# Substitutions in an antibody Fv designed against a Mycobacteriaceae transposase

The target was a transposase from Mycobacteriaceae, or possibly one domain of it: MTTTDERHEISQLAESGGWLHRDVDRVDVYQRGANRIRVVWQGADTISGATLYQDDIMTTYTRELATLNGWLKR

The starting design was an antibody Fv: VH: EVQLVQSGAEVKKPGSSVKVSCKASGGSLKYYPVSWVRQAPGQGLEWMGGILPVLDTINYAQKFQGRVTITADESTSTAYMELSSLRSEDTAVYYCAREPDADTLSAIWGQGTLVTVSS VL: NFMLTQPHSVSESPGKTVTISCTRSSGSIGNHHVYWYQQRPGSAPTTVIYRGNKRPSGVPDRFSGSIDSSSNSASLTISGLKTEDEADYYCQSDESNGIQEVFGGGTKLTVL

Backbone model:
Amino acid sequence: MTTTDERHEISQLAESGGWLHRDVDRVDVYQRGANRIRVVWQGADTISGATLYQDDIMTTYTRELATLNGWLKR
Amino acid sequence: EVQLVQSGAEVKKPGSSVKVSCKASGGSLKYYPVSWVRQAPGQGLEWMGGILPVLDTINYAQKFQGRVTITADESTSTAYMELSSLRSEDTAVYYCAREPDADTLSAIWGQGTLVTVSS
Amino acid sequence: NFMLTQPHSVSESPGKTVTISCTRSSGSIGNHHVYWYQQRPGSAPTTVIYRGNKRPSGVPDRFSGSIDSSSNSASLTISGLKTEDEADYYCQSDESNGIQEVFGGGTKLTVL
């Protein structure tokens, strides 16, 4: 079975960028050094929101998948 | 189908606090941003703040920082907004709204709660 | 902080087309989500445009949204106006960091 899955694609992008990954249910957590990203999914293709933390302080919030992609590519 | 049912109308004195509840039925608030929006008589919509419950991520409009507290209880699928130090200008209908499911795209709004602040 | 400016009122005859503007005071409007809500008297708002140009299920395709980067504005266009379209319309968008949300002042649409 072949699935197209933005949640999976994001996890692959994060791995290639050296992000450590944890997940619980609809939430993915990505960590790289002082940067943490928490992502809440609606199904495989849509996020409810994502937060970016620098040194445990939330600096940015988005509801846009493209913005999340940008964070992970930095 | 998800519905948001808010607590009933309240009459409050200046200087007191009000806490409005917003309970989801037929669905959950846990994984969706929930906003609080008010509308004074004859006025437009004003965003007060919001919460993404599963992350406990809470943002407040600058105007209300220090007077508003937004929380959620995931076990009862209920969000709360408490506004303190009430003034007559706080007389308004208070709405909760949940972000839509991806396939409907229509935000889910509560029926509104009238809070009247008078002496 | 930014503001979203809408005309206070617009009017047009049944069957015609109306456009309601929503101009952002700072920051590029194209870098943000823009939403449009309809509110009839005595009722809670309902979504008519989601994320700039998407229509929720059940919203007629005569409702459309657009972005004009040169004027830094979003527009709600309603074609084939019906008397049932008479309502207040609000745009909404966020700040660059996504933390603050702002509504436009609202536009009263009268269908004559």

Residues are numbered sequentially along each chain, not by an antibody scheme. All structures and effects on binding are a prediction model's best guesses, and none was measured.

The starting design sat against the target's strands and neighboring loops, mostly through its heavy chain. In heavy-chain CDR1, Y31 lay against target R26 and V40 and made a backbone hydrogen bond with S48, while Y32 met target Q42 and P33 met target S48. In heavy-chain CDR2, L52, V54 and L55 gathered around target V40, and T57 rested on target M58. Heavy-chain P100 and A102 made backbone hydrogen bonds with target Q42. Heavy-chain E99 and light-chain E101 formed salt bridges with target R63, and light-chain H33 hydrogen-bonded to target E64. Each variant was compared with its parent, the best design up to that point.

Variant 1. Heavy-chain T57->V + light-chain D94->Y greatly increased predicted affinity. Valine, threonine's nonpolar counterpart, kept the contact with target M58 and added Y61, both plausible partners for a hydrophobic side chain. In light-chain CDR3, the aspartate had made no lasting contact, whereas the tyrosine lay against target R63 and hydrogen-bonded to it. The pose also shifted, bringing heavy-chain L52 and light-chain I99 onto target Y61. Neither substitution could be credited alone, and both were carried forward.

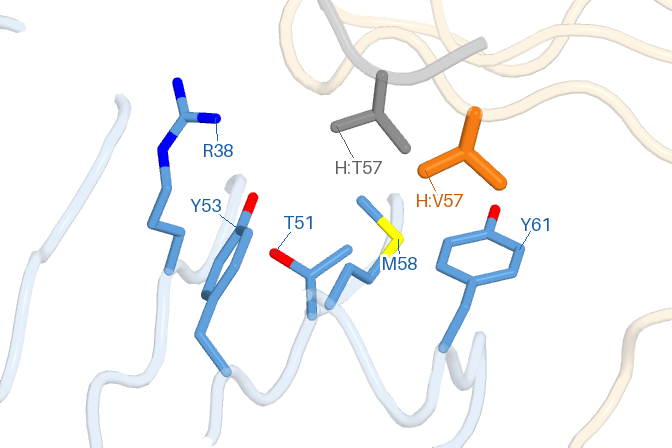
Heavy-chain T57->V is shown near target M58 and Y61, with the old side chain gray, the new one orange and target residues blue. Here and below, any dashes link polar atoms that lie close in one sampled model; some don't hold up in repeat predictions, and the text doesn't count them.

Variant 2. With heavy-chain Y32->L + P33->D, predicted affinity decreased sharply. In the parent, the tyrosine had hydrogen-bonded to target R26 and touched Q42, and the proline had rested on target S48 and R63. The variant could not be placed reliably, so its contacts were unknown. Losing the aromatic ring, burying a charge or both may have been responsible.

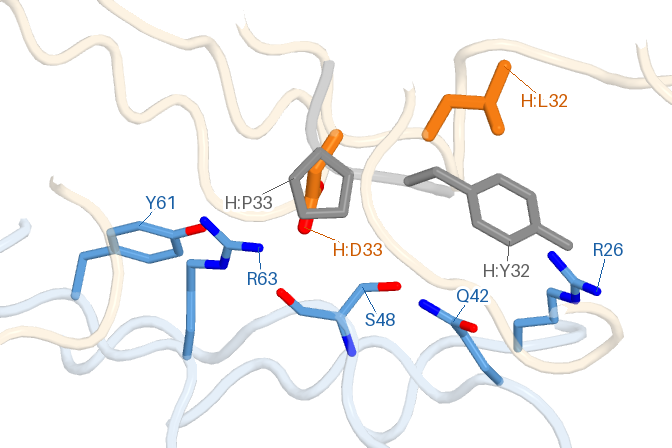
Heavy-chain Y32->L + P33->D is laid onto the parent's pose beside target R26, Q42, S48 and R63.

Variant 3. Light-chain N97->Y left predicted affinity about the same. This CDR3 asparagine had made hydrogen bonds with target T62, R63 and T67, while the tyrosine found no steady partner. New contacts between light-chain Y94 and target E64 may have offset the loss. The parent was kept.

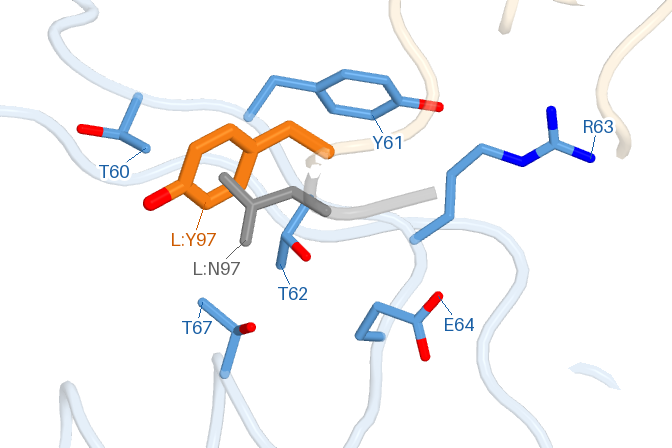
Light-chain N97->Y is shown with target T62, R63, E64 and T67.

Variant 4. Heavy-chain D101->Y made no appreciable difference to predicted affinity. The CDR3 aspartate had only grazed target Q42. The tyrosine settled against it, but heavy-chain A102 lost its backbone hydrogen bond to the same residue. The contacts seem to have been traded without net benefit, and the substitution was dropped.

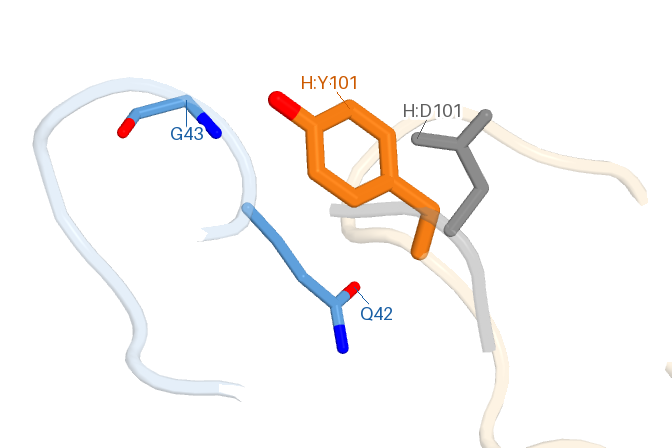
Heavy-chain D101->Y is shown with target Q42 and G43.

Variant 5. After light-chain I99->L, predicted affinity was essentially unchanged. Both isomers reached from CDR3 to target Y61, suggesting that this hydrophobic contact tolerated either branching pattern. Isoleucine stayed.

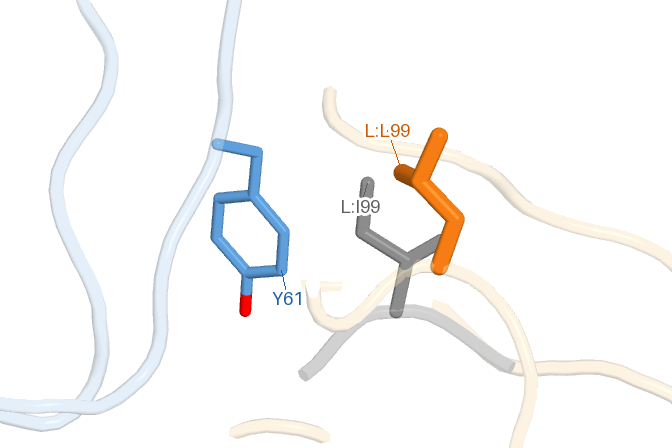
Light-chain I99->L is shown beside target Y61, with the parent laid onto the variant's pose.

Variant 6. Heavy-chain L55->V decreased predicted affinity. The CDR2 leucine had spanned target R38, V40, A50 and T51 on the strands, and valine retained only R38 and T51. It was probably too short to cover the patch.

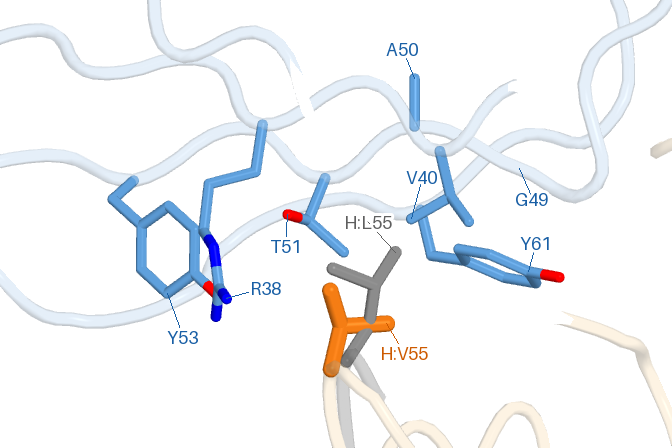
Heavy-chain L55->V is shown with target R38, V40, A50 and T51.

Variant 7. Combining heavy-chain D101->N + light-chain Y94->T decreased predicted affinity. The asparagine, like the aspartate, only brushed target Q42. The threonine gave up the tyrosine's hydrogen bond and close fit with target R63. Heavy-chain A102 also lost its bond to target Q42, and light-chain I99 came away from target Y61. The cost could not be assigned to either substitution alone.

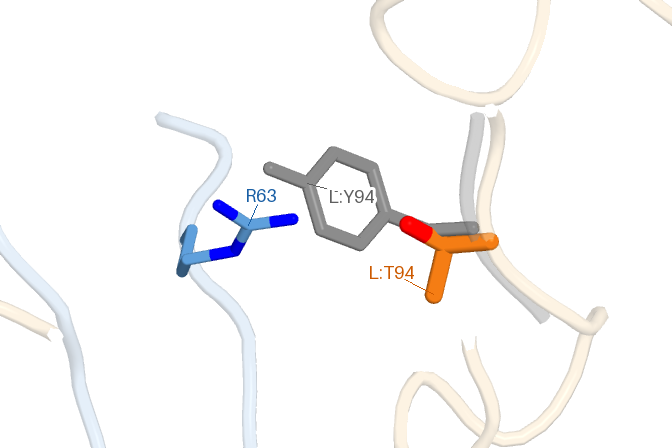
Light-chain Y94->T is shown beside target R63, with the parent laid onto the variant's pose.

Variant 8. Heavy-chain L55->F brought a decrease in predicted affinity. The ring added target V27 and V39 but lost A50. Elsewhere, heavy-chain Y31 lost its backbone hydrogen bond with target S48, and heavy-chain E99 exchanged its salt bridge with target R63 for a hydrogen bond to S48. Read alongside valine, this suggested a site sized for leucine, where extra bulk disturbed the neighbors.

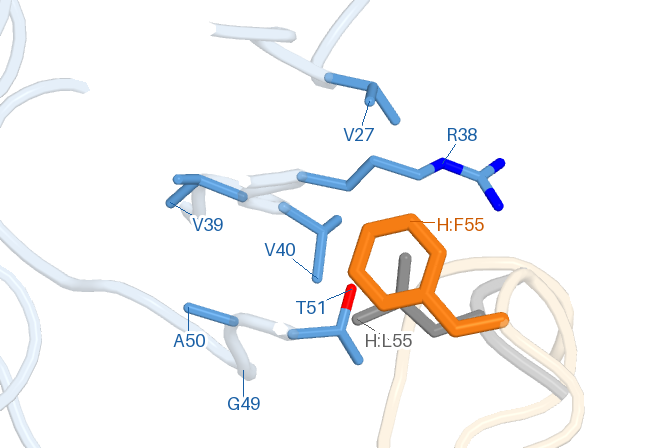
Heavy-chain L55->F is shown with target V27, R38, V39, V40 and T51.

Variant 9. With heavy-chain N59->K, predicted affinity held about level. The CDR2 asparagine had skimmed target Y61, and the lysine made no stable contact. Heavy-chain L52 slipped off target S48 and G49 at no evident cost. The parent was retained.

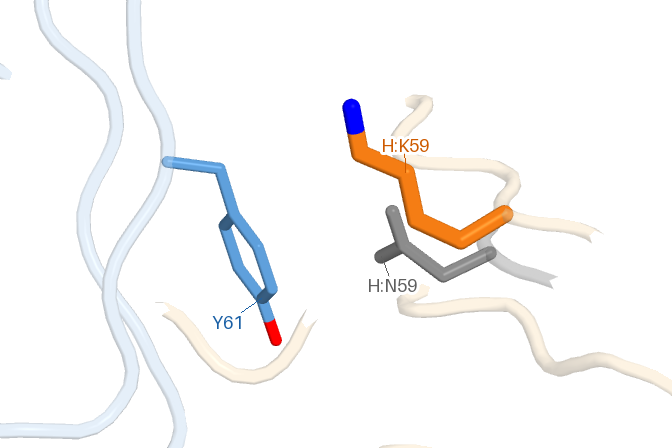
Heavy-chain N59->K is shown near target Y61.

Variant 10. Heavy-chain P33->Q caused a large decrease in predicted affinity. The proline had sat against target S48 and R63, and no trustworthy pose emerged with glutamine. A change at this position alone was therefore enough to upset the modelled interface, perhaps because a polar side chain fitted poorly there.

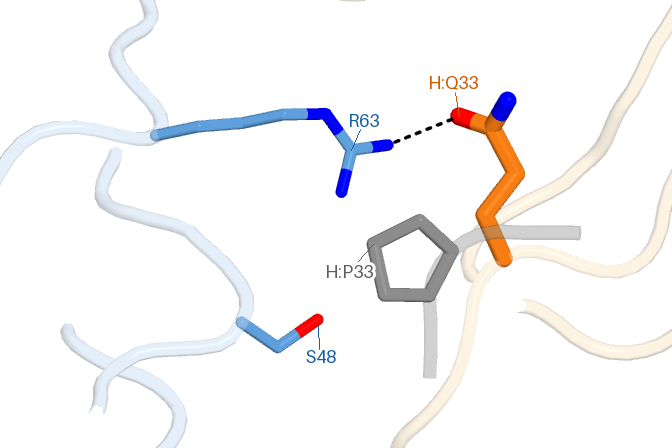
Heavy-chain P33->Q is shown with target S48 and R63.

Variant 11. Heavy-chain P33->I increased predicted affinity. Isoleucine met the same target residues, S48 and R63. Nearby, heavy-chain Y31 gained a contact with target D25 and a backbone hydrogen bond with Q42, while heavy-chain E99 traded its salt bridge with target R63 for a hydrogen bond to S48. The position apparently needed nonpolar character more than proline's ring. This variant became the parent.

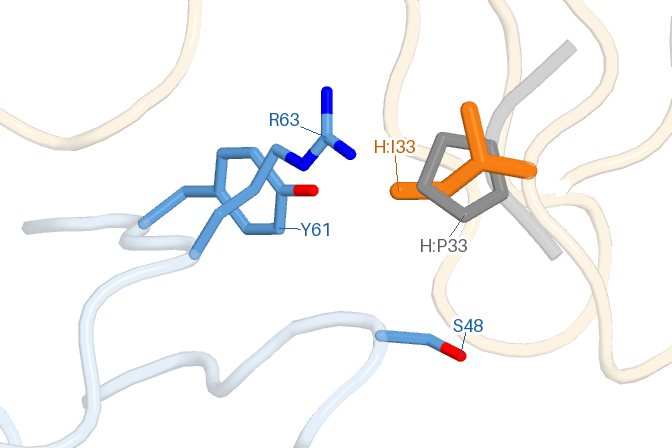
Heavy-chain P33->I is shown with target S48, Y61 and R63.

Variant 12. Heavy-chain N59->K, now made in the new parent, greatly decreased predicted affinity. Again a glancing contact with target Y61 disappeared, but this time light-chain E101 lost its salt bridge with target R63 as heavy-chain E99 regained one, and heavy-chain L55 left target A50. These shifts did not clearly explain so large a drop. A substitution tolerated in one parent had proved costly in another.

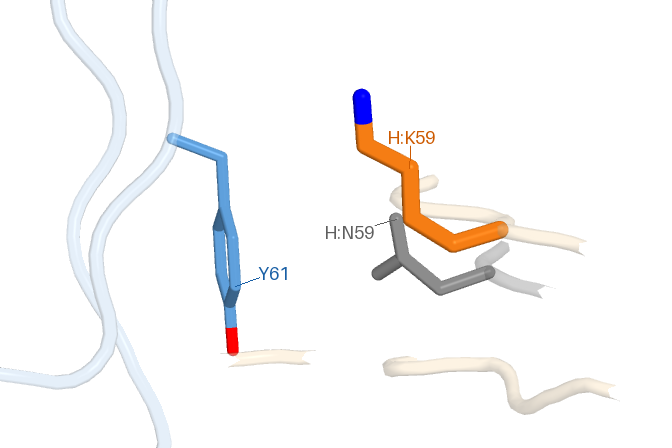
Heavy-chain N59->K is shown beside target Y61.

Variant 13. Light-chain Y94->S had little effect on predicted affinity. Serine scarcely reached target R63, which the tyrosine had both touched and hydrogen-bonded. However, light-chain S96 formed new hydrogen bonds with the target's R63 backbone and with E64, possibly compensating. The tyrosine was kept, though it appeared dispensable in this parent.

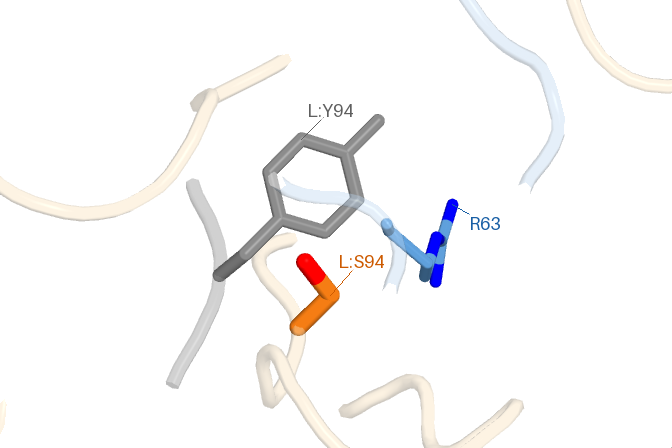
Light-chain Y94->S is shown beside target R63.

Variant 14. With light-chain G98->T, predicted affinity increased. The CDR3 glycine had made backbone hydrogen bonds with target R63 and E64, and threonine only grazed target Y61 and R63, so its own contacts did not explain the gain. The effect may have been indirect: light-chain S96 gained hydrogen bonds with the target's R63 backbone and E64, as did heavy-chain Y31 with target D25. The substitution was carried forward.

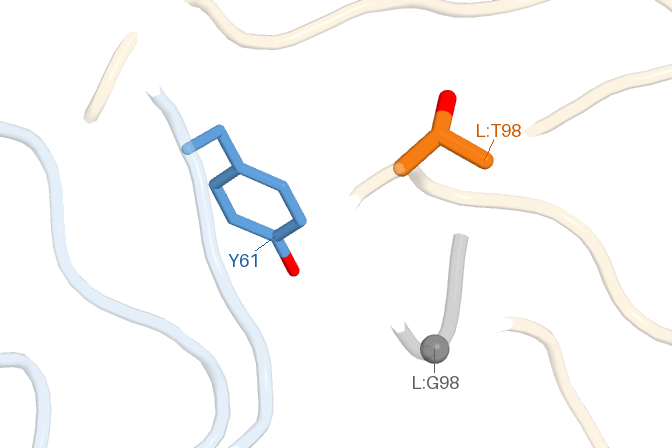
Light-chain G98->T is shown near target Y61, with the parent laid onto the variant's pose.

Variant 15. Heavy-chain L55->F + light-chain Y94->G decreased predicted affinity. Phenylalanine again reached target V27 and V39 at the expense of A50. Glycine lost nearly all of the tyrosine's contact with target R63, and light-chain S96 lost its hydrogen bond to target E64. Phenylalanine had been unfavorable alone in an earlier parent, so glycine's share was uncertain.

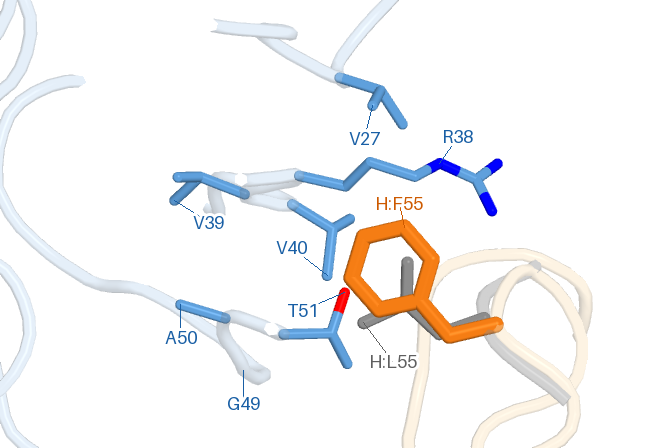
Heavy-chain L55->F is shown with target V27, R38, V39, V40 and A50.

The best design was variant 14, which carried heavy-chain P33->I + T57->V and light-chain D94->Y + G98->T. Its interface was modelled with confidence, and its predicted affinity was far above that of the starting design.

Its sequence was: VH: EVQLVQSGAEVKKPGSSVKVSCKASGGSLKYYIVSWVRQAPGQGLEWMGGILPVLDVINYAQKFQGRVTITADESTSTAYMELSSLRSEDTAVYYCAREPDADTLSAIWGQGTLVTVSS VL: NFMLTQPHSVSESPGKTVTISCTRSSGSIGNHHVYWYQQRPGSAPTTVIYRGNKRPSGVPDRFSGSIDSSSNSASLTISGLKTEDEADYYCQSYESNTIQEVFGGGTKLTVL

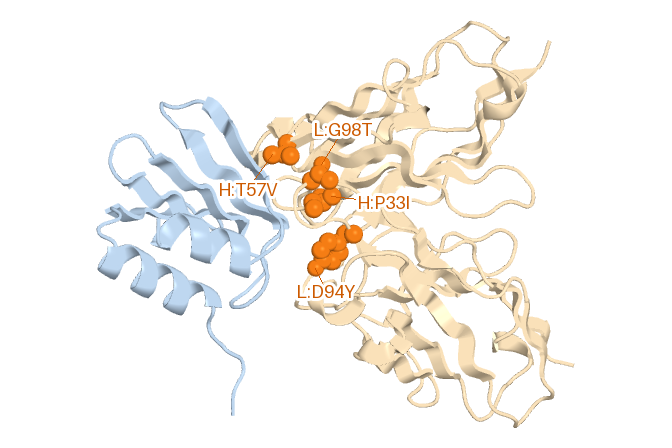
The whole final complex is shown with the target pale blue, the binder pale orange and the side chains that differ from the start as orange spheres.

Against this target, the predictions favored aliphatic side chains over the strands: isoleucine at heavy-chain 33 near target S48 and R63, leucine at heavy-chain 55 across target R38, V40, A50 and T51, and valine at heavy-chain 57 against target M58 and Y61, although that valine was never tested alone. Heavy-chain Y31 and Y32 supplied aromatic surface and hydrogen bonds around target D25, R26 and Q42.

Along target T62 to E64, the favored partners were mostly polar, with hydrogen bonds from light-chain S96 and N97 and a salt bridge from light-chain E101. Light-chain 98 did better as threonine than glycine, 94 accepted tyrosine or serine, and 99 accepted isoleucine or leucine against target Y61. The predictions argued against polar residues at heavy-chain 33, smaller or bulkier replacements for heavy-chain L55, and lysine at heavy-chain 59 alongside heavy-chain I33.